# Mutating a minibinder against SlyX

The starting design is an 86-residue minibinder whose two helices lie along a helical stretch of its target, the SlyX protein of Gammaproteobacteria.

Starting design: RERVISLRRQLEAPRAELKGPVKDRLDNLQARLAELAQMDGTDGNTREIASLTAQVDALDRQRQAMLAEIQALLDRLARMMAVIDA

Target: MGDVAALEAQIAFVEDAVQTLDDALAAQQQHILRLERQIDRLQQQLKDQGARIDEVAAESGEPPPPHY

A model of the two together, with the target as the first chain:
């Protein structure tokens, strides 16, 4: 059995593993992006609920200055 | 050998990304979810926040597993370099 063949097989294994890691990292970054967007939407939903509560409440507590 | 050196270099970028920026983004998501949990006014939102928190935790475990795999590959590459140098 040649040491060269064993080394070539190990290199091919590592090359494949690196590609798999690159794909996994990209997928993880995409999943993080989706979670960021979901949390953004939830945060906006809760902000909208807060605006309705302010309208019902007799007072104007200190509203954060939203950009418009 | 150039291929082994190239593979070690190729692993440095994902390693750095996972140790720094990816970790920072996951920590930020966790902090935002904790803040939203204090603001939550419905059972539906509570359940969604719990689901998102579990997903962030799972991504962090995946990040750690990927770092461990990268280290194992680097160790293998180091052994290969020793064989080549012999």

Binder helix 1 follows the target from I11 to L46, presenting a row of leucines. Binder R3, R25 and R32 form salt bridges with target E15, E36 and D40, respectively. Helix 2 runs back alongside, with polar contacts to target H31 and Q28 and mostly hydrophobic ones from there to target L7.

All structures and binding outcomes here are predictions, with no measurement behind them.

## Round 1: N45->Q

Lengthening this amide side chain in helix 2 raises predicted affinity. Binder N45 only grazes the target, whereas glutamine rests against target L42 and L46 and hydrogen-bonds to target Q45 and Q49. The extra methylene probably supplies the necessary reach. This becomes the running best.

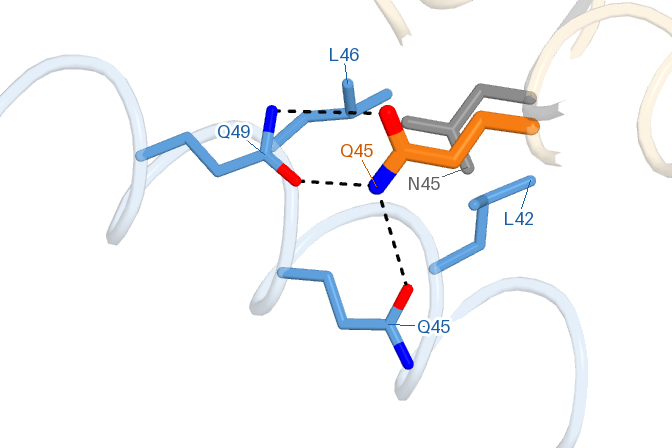
Binder N45->Q beside target L42, Q45, L46 and Q49, with the old side chain gray, the new one orange and target residues blue. Only one of the repeated predictions is pictured each time, with dashes for its possible hydrogen bonds; the text follows the consensus of the predictions, so the two can differ.

## Round 2: Q10->E

Adding a negative charge here in helix 1 is predicted to be harmless, but brings no gain. Both side chains merely brush target V18, so the charge probably has little to act on. The running best stands.

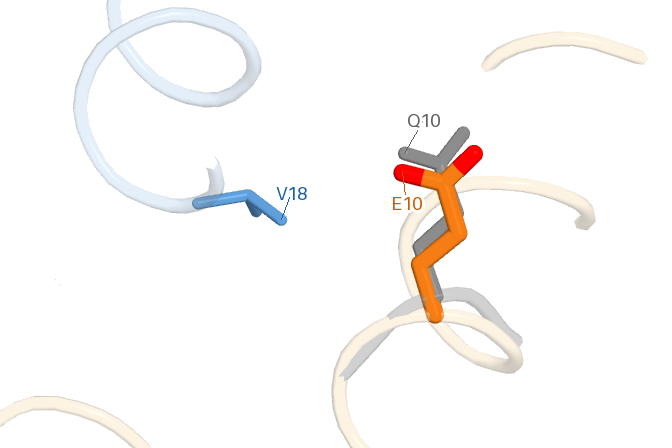
Binder Q10->E near target V18.

## Round 3: L29->Y

A tyrosine at this helix 1 position scores below the running best and is dropped. It keeps leucine's contacts with target E36 and I39, reaches target I32 and hydrogen-bonds to E36. However, binder L36 and I49 lose target L42, suggesting that making room for the ring disturbs packing farther along.

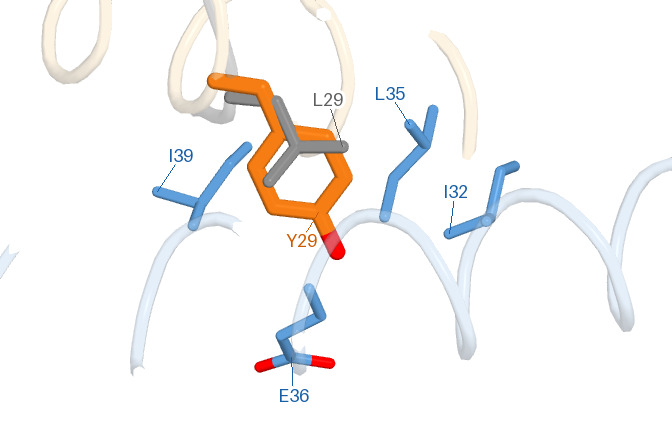
Binder L29->Y among target I32, L35, E36 and I39.

## Round 4: L11->W, P14->S, E17->Y

With these helix 1 mutations, predicted affinity falls sharply, and none is kept. Binder W11 extends from target V18 to V14 and A17, binder S14 stays as peripheral as the proline, and binder Y17 preserves contact with target L25 and Q29. On helix 2, binder E69 loses target L21 and binder L73 loses target V14. The added bulk may displace that helix, though no single mutation can be blamed.

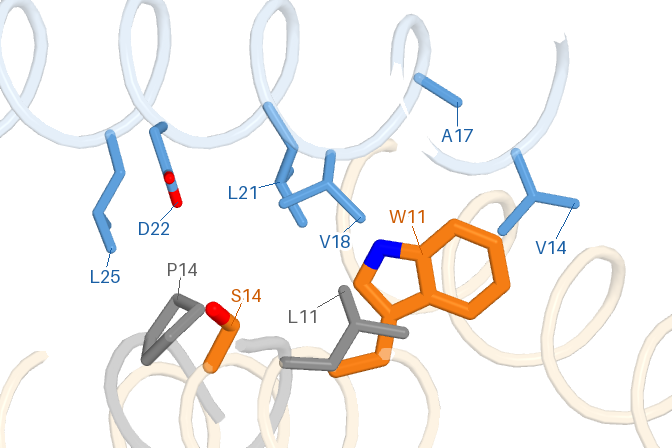
Binder L11->W and P14->S along target V14, A17, V18, L21, D22 and L25.

## Round 5: P14->M, R32->K, L52->Y

This combination is favored by the calculation and becomes the running best. Binder M14 settles against target L21, D22 and L25, where proline made little contact. In helix 2, binder Y52 covers target L35, I39 and L42 as well as leucine's partner, Q38. Binder K32 keeps the salt bridge to target D40 but gives up the hydrogen bond to target Q43. Wider hydrophobic coverage plausibly explains the gain, which belongs to the set as a whole.

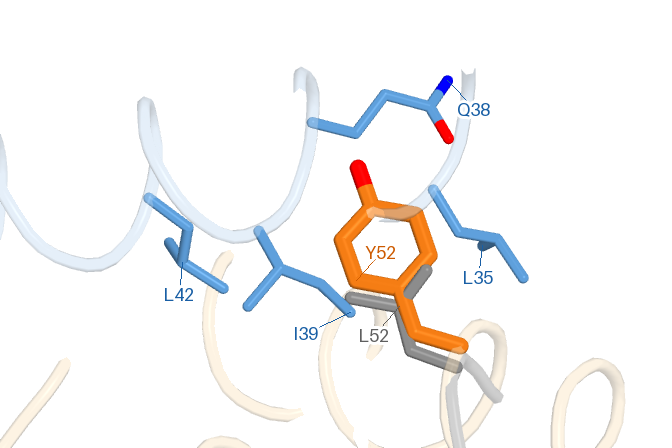
Binder L52->Y beside target L35, Q38, I39 and L42.

## Round 6: M39->Q, I70->S, R76->M, L77->F

Together these are predicted to impair binding, so the running best is unchanged. Binder M39, in the connecting loop, and I70, in helix 2, lie against target L46 and L21, respectively, and their polar replacements hardly do. Binder M76 adds target Q10, while binder F77 meets target V14 as leucine does. The lost hydrophobic packing may outweigh that addition.

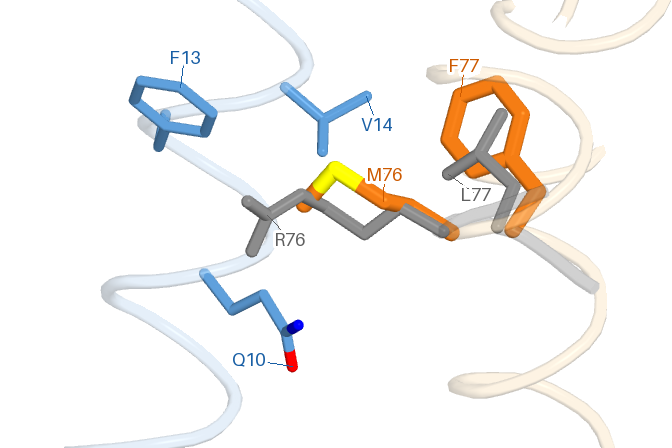
Binder R76->M and L77->F near target Q10, F13 and V14.

## Round 7: L26->P, L36->M, Y52->F

The resulting design scores far below the running best and is discarded. Contacts explain little: binder P26 still meets target I32, binder M36 adds target I39, and binder F52 keeps tyrosine's partners, although binder M66 loses target L25. Proline lacks the backbone NH that a helix uses for hydrogen bonding, so strain in helix 1 is one possible cause.

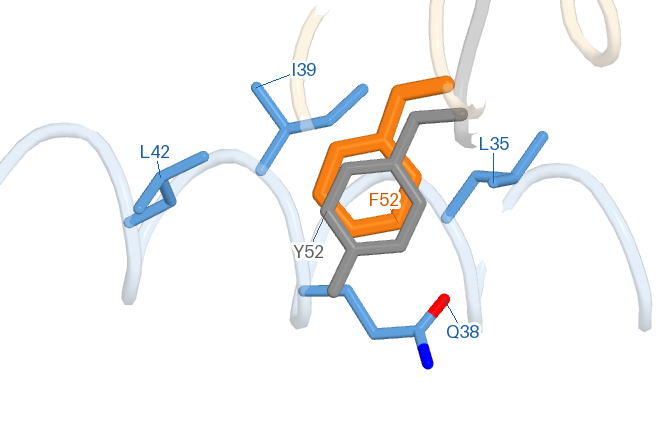
Binder Y52->F against target L35, Q38, I39 and L42.

## Round 8: K32->I, G41->D, Q45->G, R63->K

Predicted affinity falls with this set, which is not carried forward. Binder I32 still touches target I39 but cannot form a salt bridge with target D40. Binder G45 loses the packing and hydrogen bonds gained in round 1. Binder positions 41, in the loop, and 63, in helix 2, contribute little contact before or after, so the losses at 32 and 45 are the likelier causes.

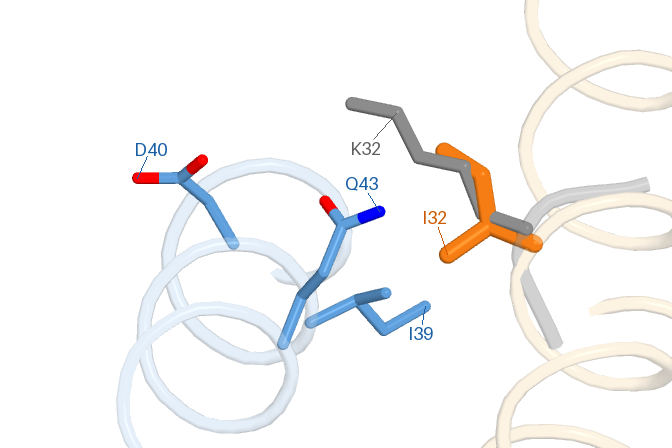
Binder K32->I near target I39, D40 and Q43.

## Round 9: M14->K, R25->Y, Y52->I, Q62->E

The calculation disfavors this group, and the running best stands. Binder K14 gains a salt bridge to target D22 but leaves target L21 and L25, while binder I52 no longer reaches target L42. Binder Y25 replaces the salt bridge to target E36 with a hydrogen bond, and binder E62 keeps the hydrogen bond to target Q28. The new charge pair apparently cannot offset the losses.

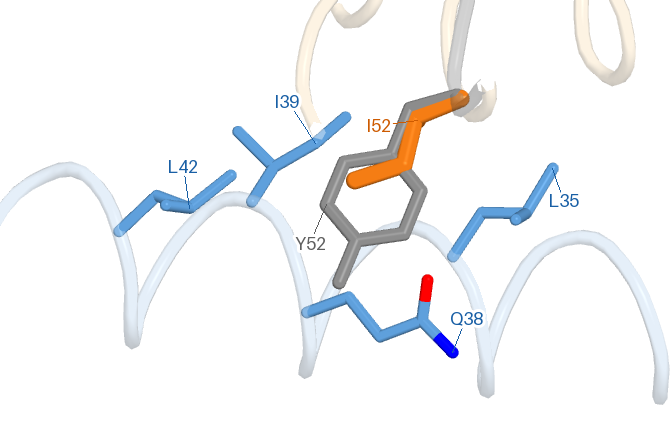
Binder Y52->I beside target L35, Q38, I39 and L42.

## Round 10: L77->W

Tryptophan late in helix 2 leaves predicted affinity about level and is not adopted. Binder L77 touches target V14, whereas the larger ring finds no lasting partner. Binder L73 also loses target V14, while binder L29 gains target L35. The site seems to tolerate bulk without profiting from it here.

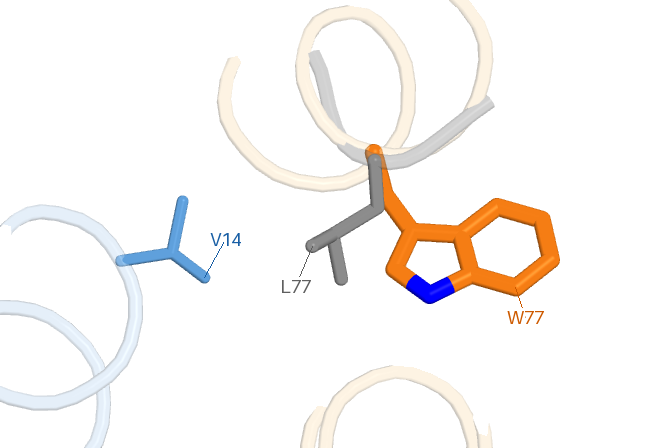
Binder L77->W near target V14.

## Round 11: L29->V, L33->H, M80->E

These mutations are predicted to be very harmful and are set aside. The binder sits differently, with its helix 1 positions 29 and 33 meeting target I32 instead of I39. In helix 2, binder M80 lies against target L7, Q10 and I11, but its replacement ends up near target D3, another negative charge. Weaker hydrophobic anchoring and charge repulsion may both contribute.

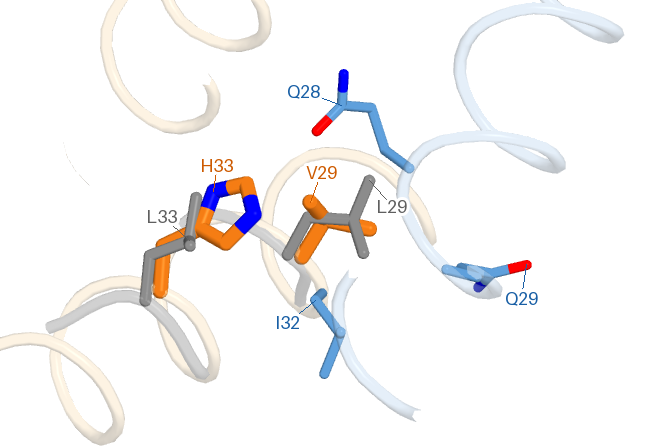
Binder L29->V and L33->H near target Q28, Q29 and I32, with the old binder laid onto the new pose.

## Round 12: L18->Q, R25->Y, K32->Y

This helix 1 variant scores below the running best and is dropped. Binder Q18 stays against target L25 and adds a hydrogen bond to target Q28. The tyrosines hydrogen-bond to target E36 and D40, replacing the salt bridges, and binder E17 loses target L25 and Q29. Neutral hydroxyls may suit these acidic residues less well than positive charges do.

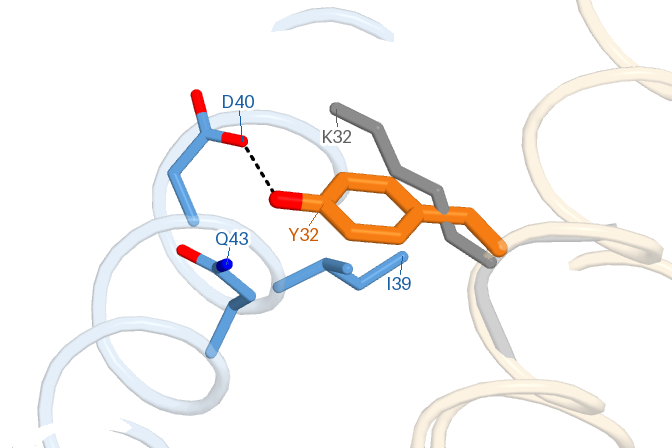
Binder K32->Y beside target I39, D40 and Q43.

## Round 13: V22->T

Exchanging a methyl for a hydroxyl in helix 1 is predicted to be neutral, so valine stays. Binder V22 only skims the target, whereas threonine hydrogen-bonds to target Q29. Binder R25 also bonds to that glutamine while binder E17 lets go, suggesting an exchange of partners with little net benefit.

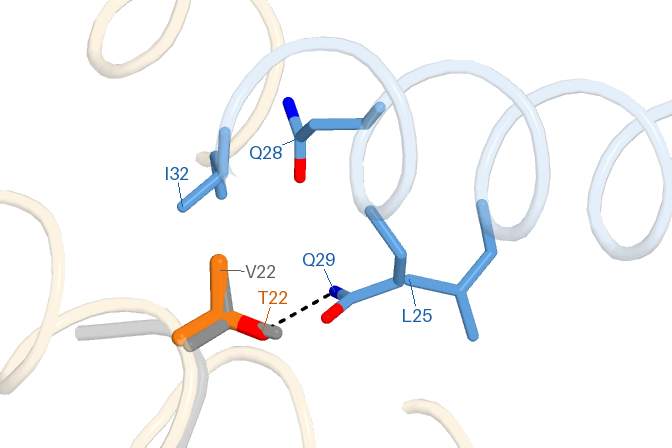
Binder V22->T among target L25, Q28, Q29 and I32.

## Round 14: R3->E, M14->H, L59->Y

The calculation strongly disfavors this set, and it is discarded. The binder cannot be placed reliably, so only the old contacts offer clues. Near the N-terminus, the mutation of binder R3 reverses a charge paired with target E15. Binder M14 covers target L21 and L25, which may suit histidine less, and tyrosine could crowd binder L59's site beside target Q28 and H31.

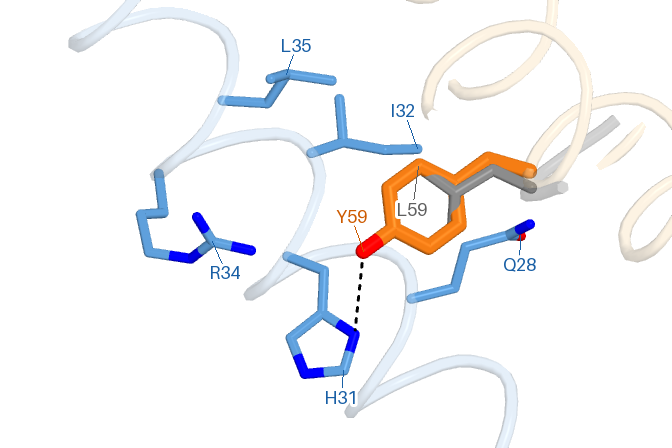
Binder L59->Y with target Q28, H31, I32, R34 and L35.

## Round 15: L29->P, Q55->K, R63->L, E69->S

Predicted affinity falls steeply with these mutations, leaving the running best in place. The modelled placement is too uncertain to assign new contacts. Proline may disrupt helix 1 where binder L29 meets target E36 and I39. The helix 2 changes also put at risk binder Q55's hydrogen bond to target H31 and binder E69's contact with target L21. Binder R63 has little contact to lose.

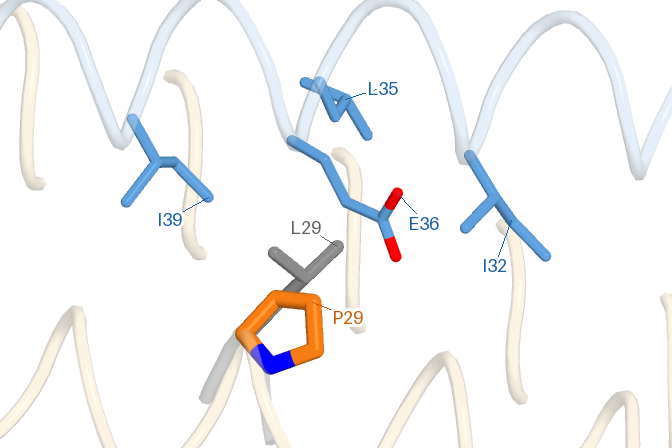
Binder L29->P with target I32, L35, E36 and I39.

## Round 16: L7->I, R76->L, L77->W, M80->I

This set is predicted to improve binding and becomes the running best. In helix 2, binder W77 now reaches target I11 as well as V14, and binder L76 covers target F13 and V14 without arginine's charge. Binder I80 keeps target Q10 and I11 but loses target L7. In helix 1, binder I7 keeps target E15 and V18 but releases V14. Since L77->W alone is neutral in round 10, the gain appears to need at least one of its companions, perhaps to make room for the ring.

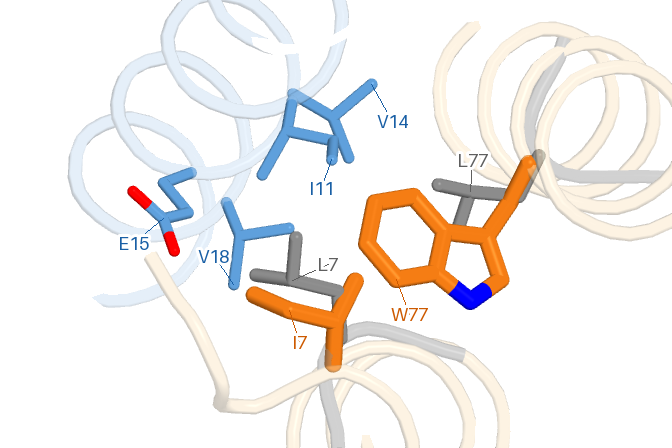
Binder L7->I and L77->W around target I11, V14, E15 and V18.

## The final design

The best design overall comes from round 16 and carries L7->I, P14->M, R32->K, N45->Q, L52->Y, R76->L, L77->W and M80->I. It scores far above the start, and its interface is predicted with confidence.

Final design: RERVISIRRQLEAMRAELKGPVKDRLDNLQAKLAELAQMDGTDGQTREIASYTAQVDALDRQRQAMLAEIQALLDLWARIMAVIDA

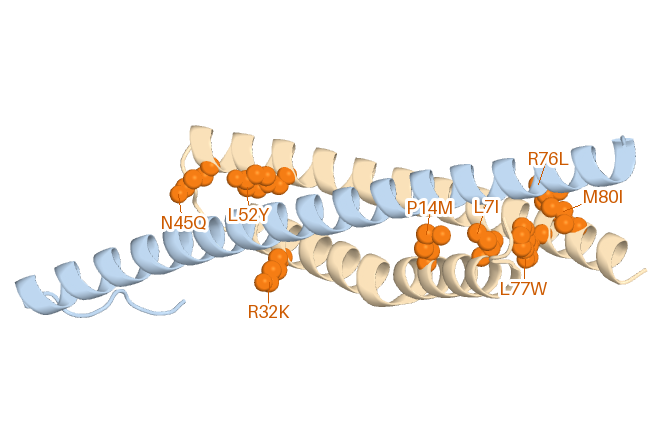
The whole final complex, with the target pale blue, the binder pale orange and side chains that differ from the start as orange spheres.

## What this target wants from a binder

The predictions favor continuous hydrophobic cover along the target helix. Binder positions 7, 11, 73, 76, 77 and 80 supply nonpolar side chains around target I11, F13, V14 and V18. Binder M14, L18 and M66 cover target L21 and L25. Binder leucines 26, 29, 33 and 36, with M39, I49 and the aromatic Y52, continue from target I32 to L46.

Alongside this strip, the predictions favor matched polar partners: positive charges at binder 25 and 32 for target E36 and D40, and glutamine at binder 45 for target Q45 and Q49. That glutamine is the only gain isolated by a single mutation, so the other preferences are less certain. Binder Q55 and Q62 retain hydrogen bonds to target H31 and Q28.

The calculation disfavors designs that put proline at binder 26 or 29, replace hydrophobic anchors with polar residues, or give up the salt bridges to target E36 and D40. Every design that replaces binder L29 scores lower. Large rings appear to be favored only where their neighbors can accommodate them, since extra local contacts can cost packing elsewhere.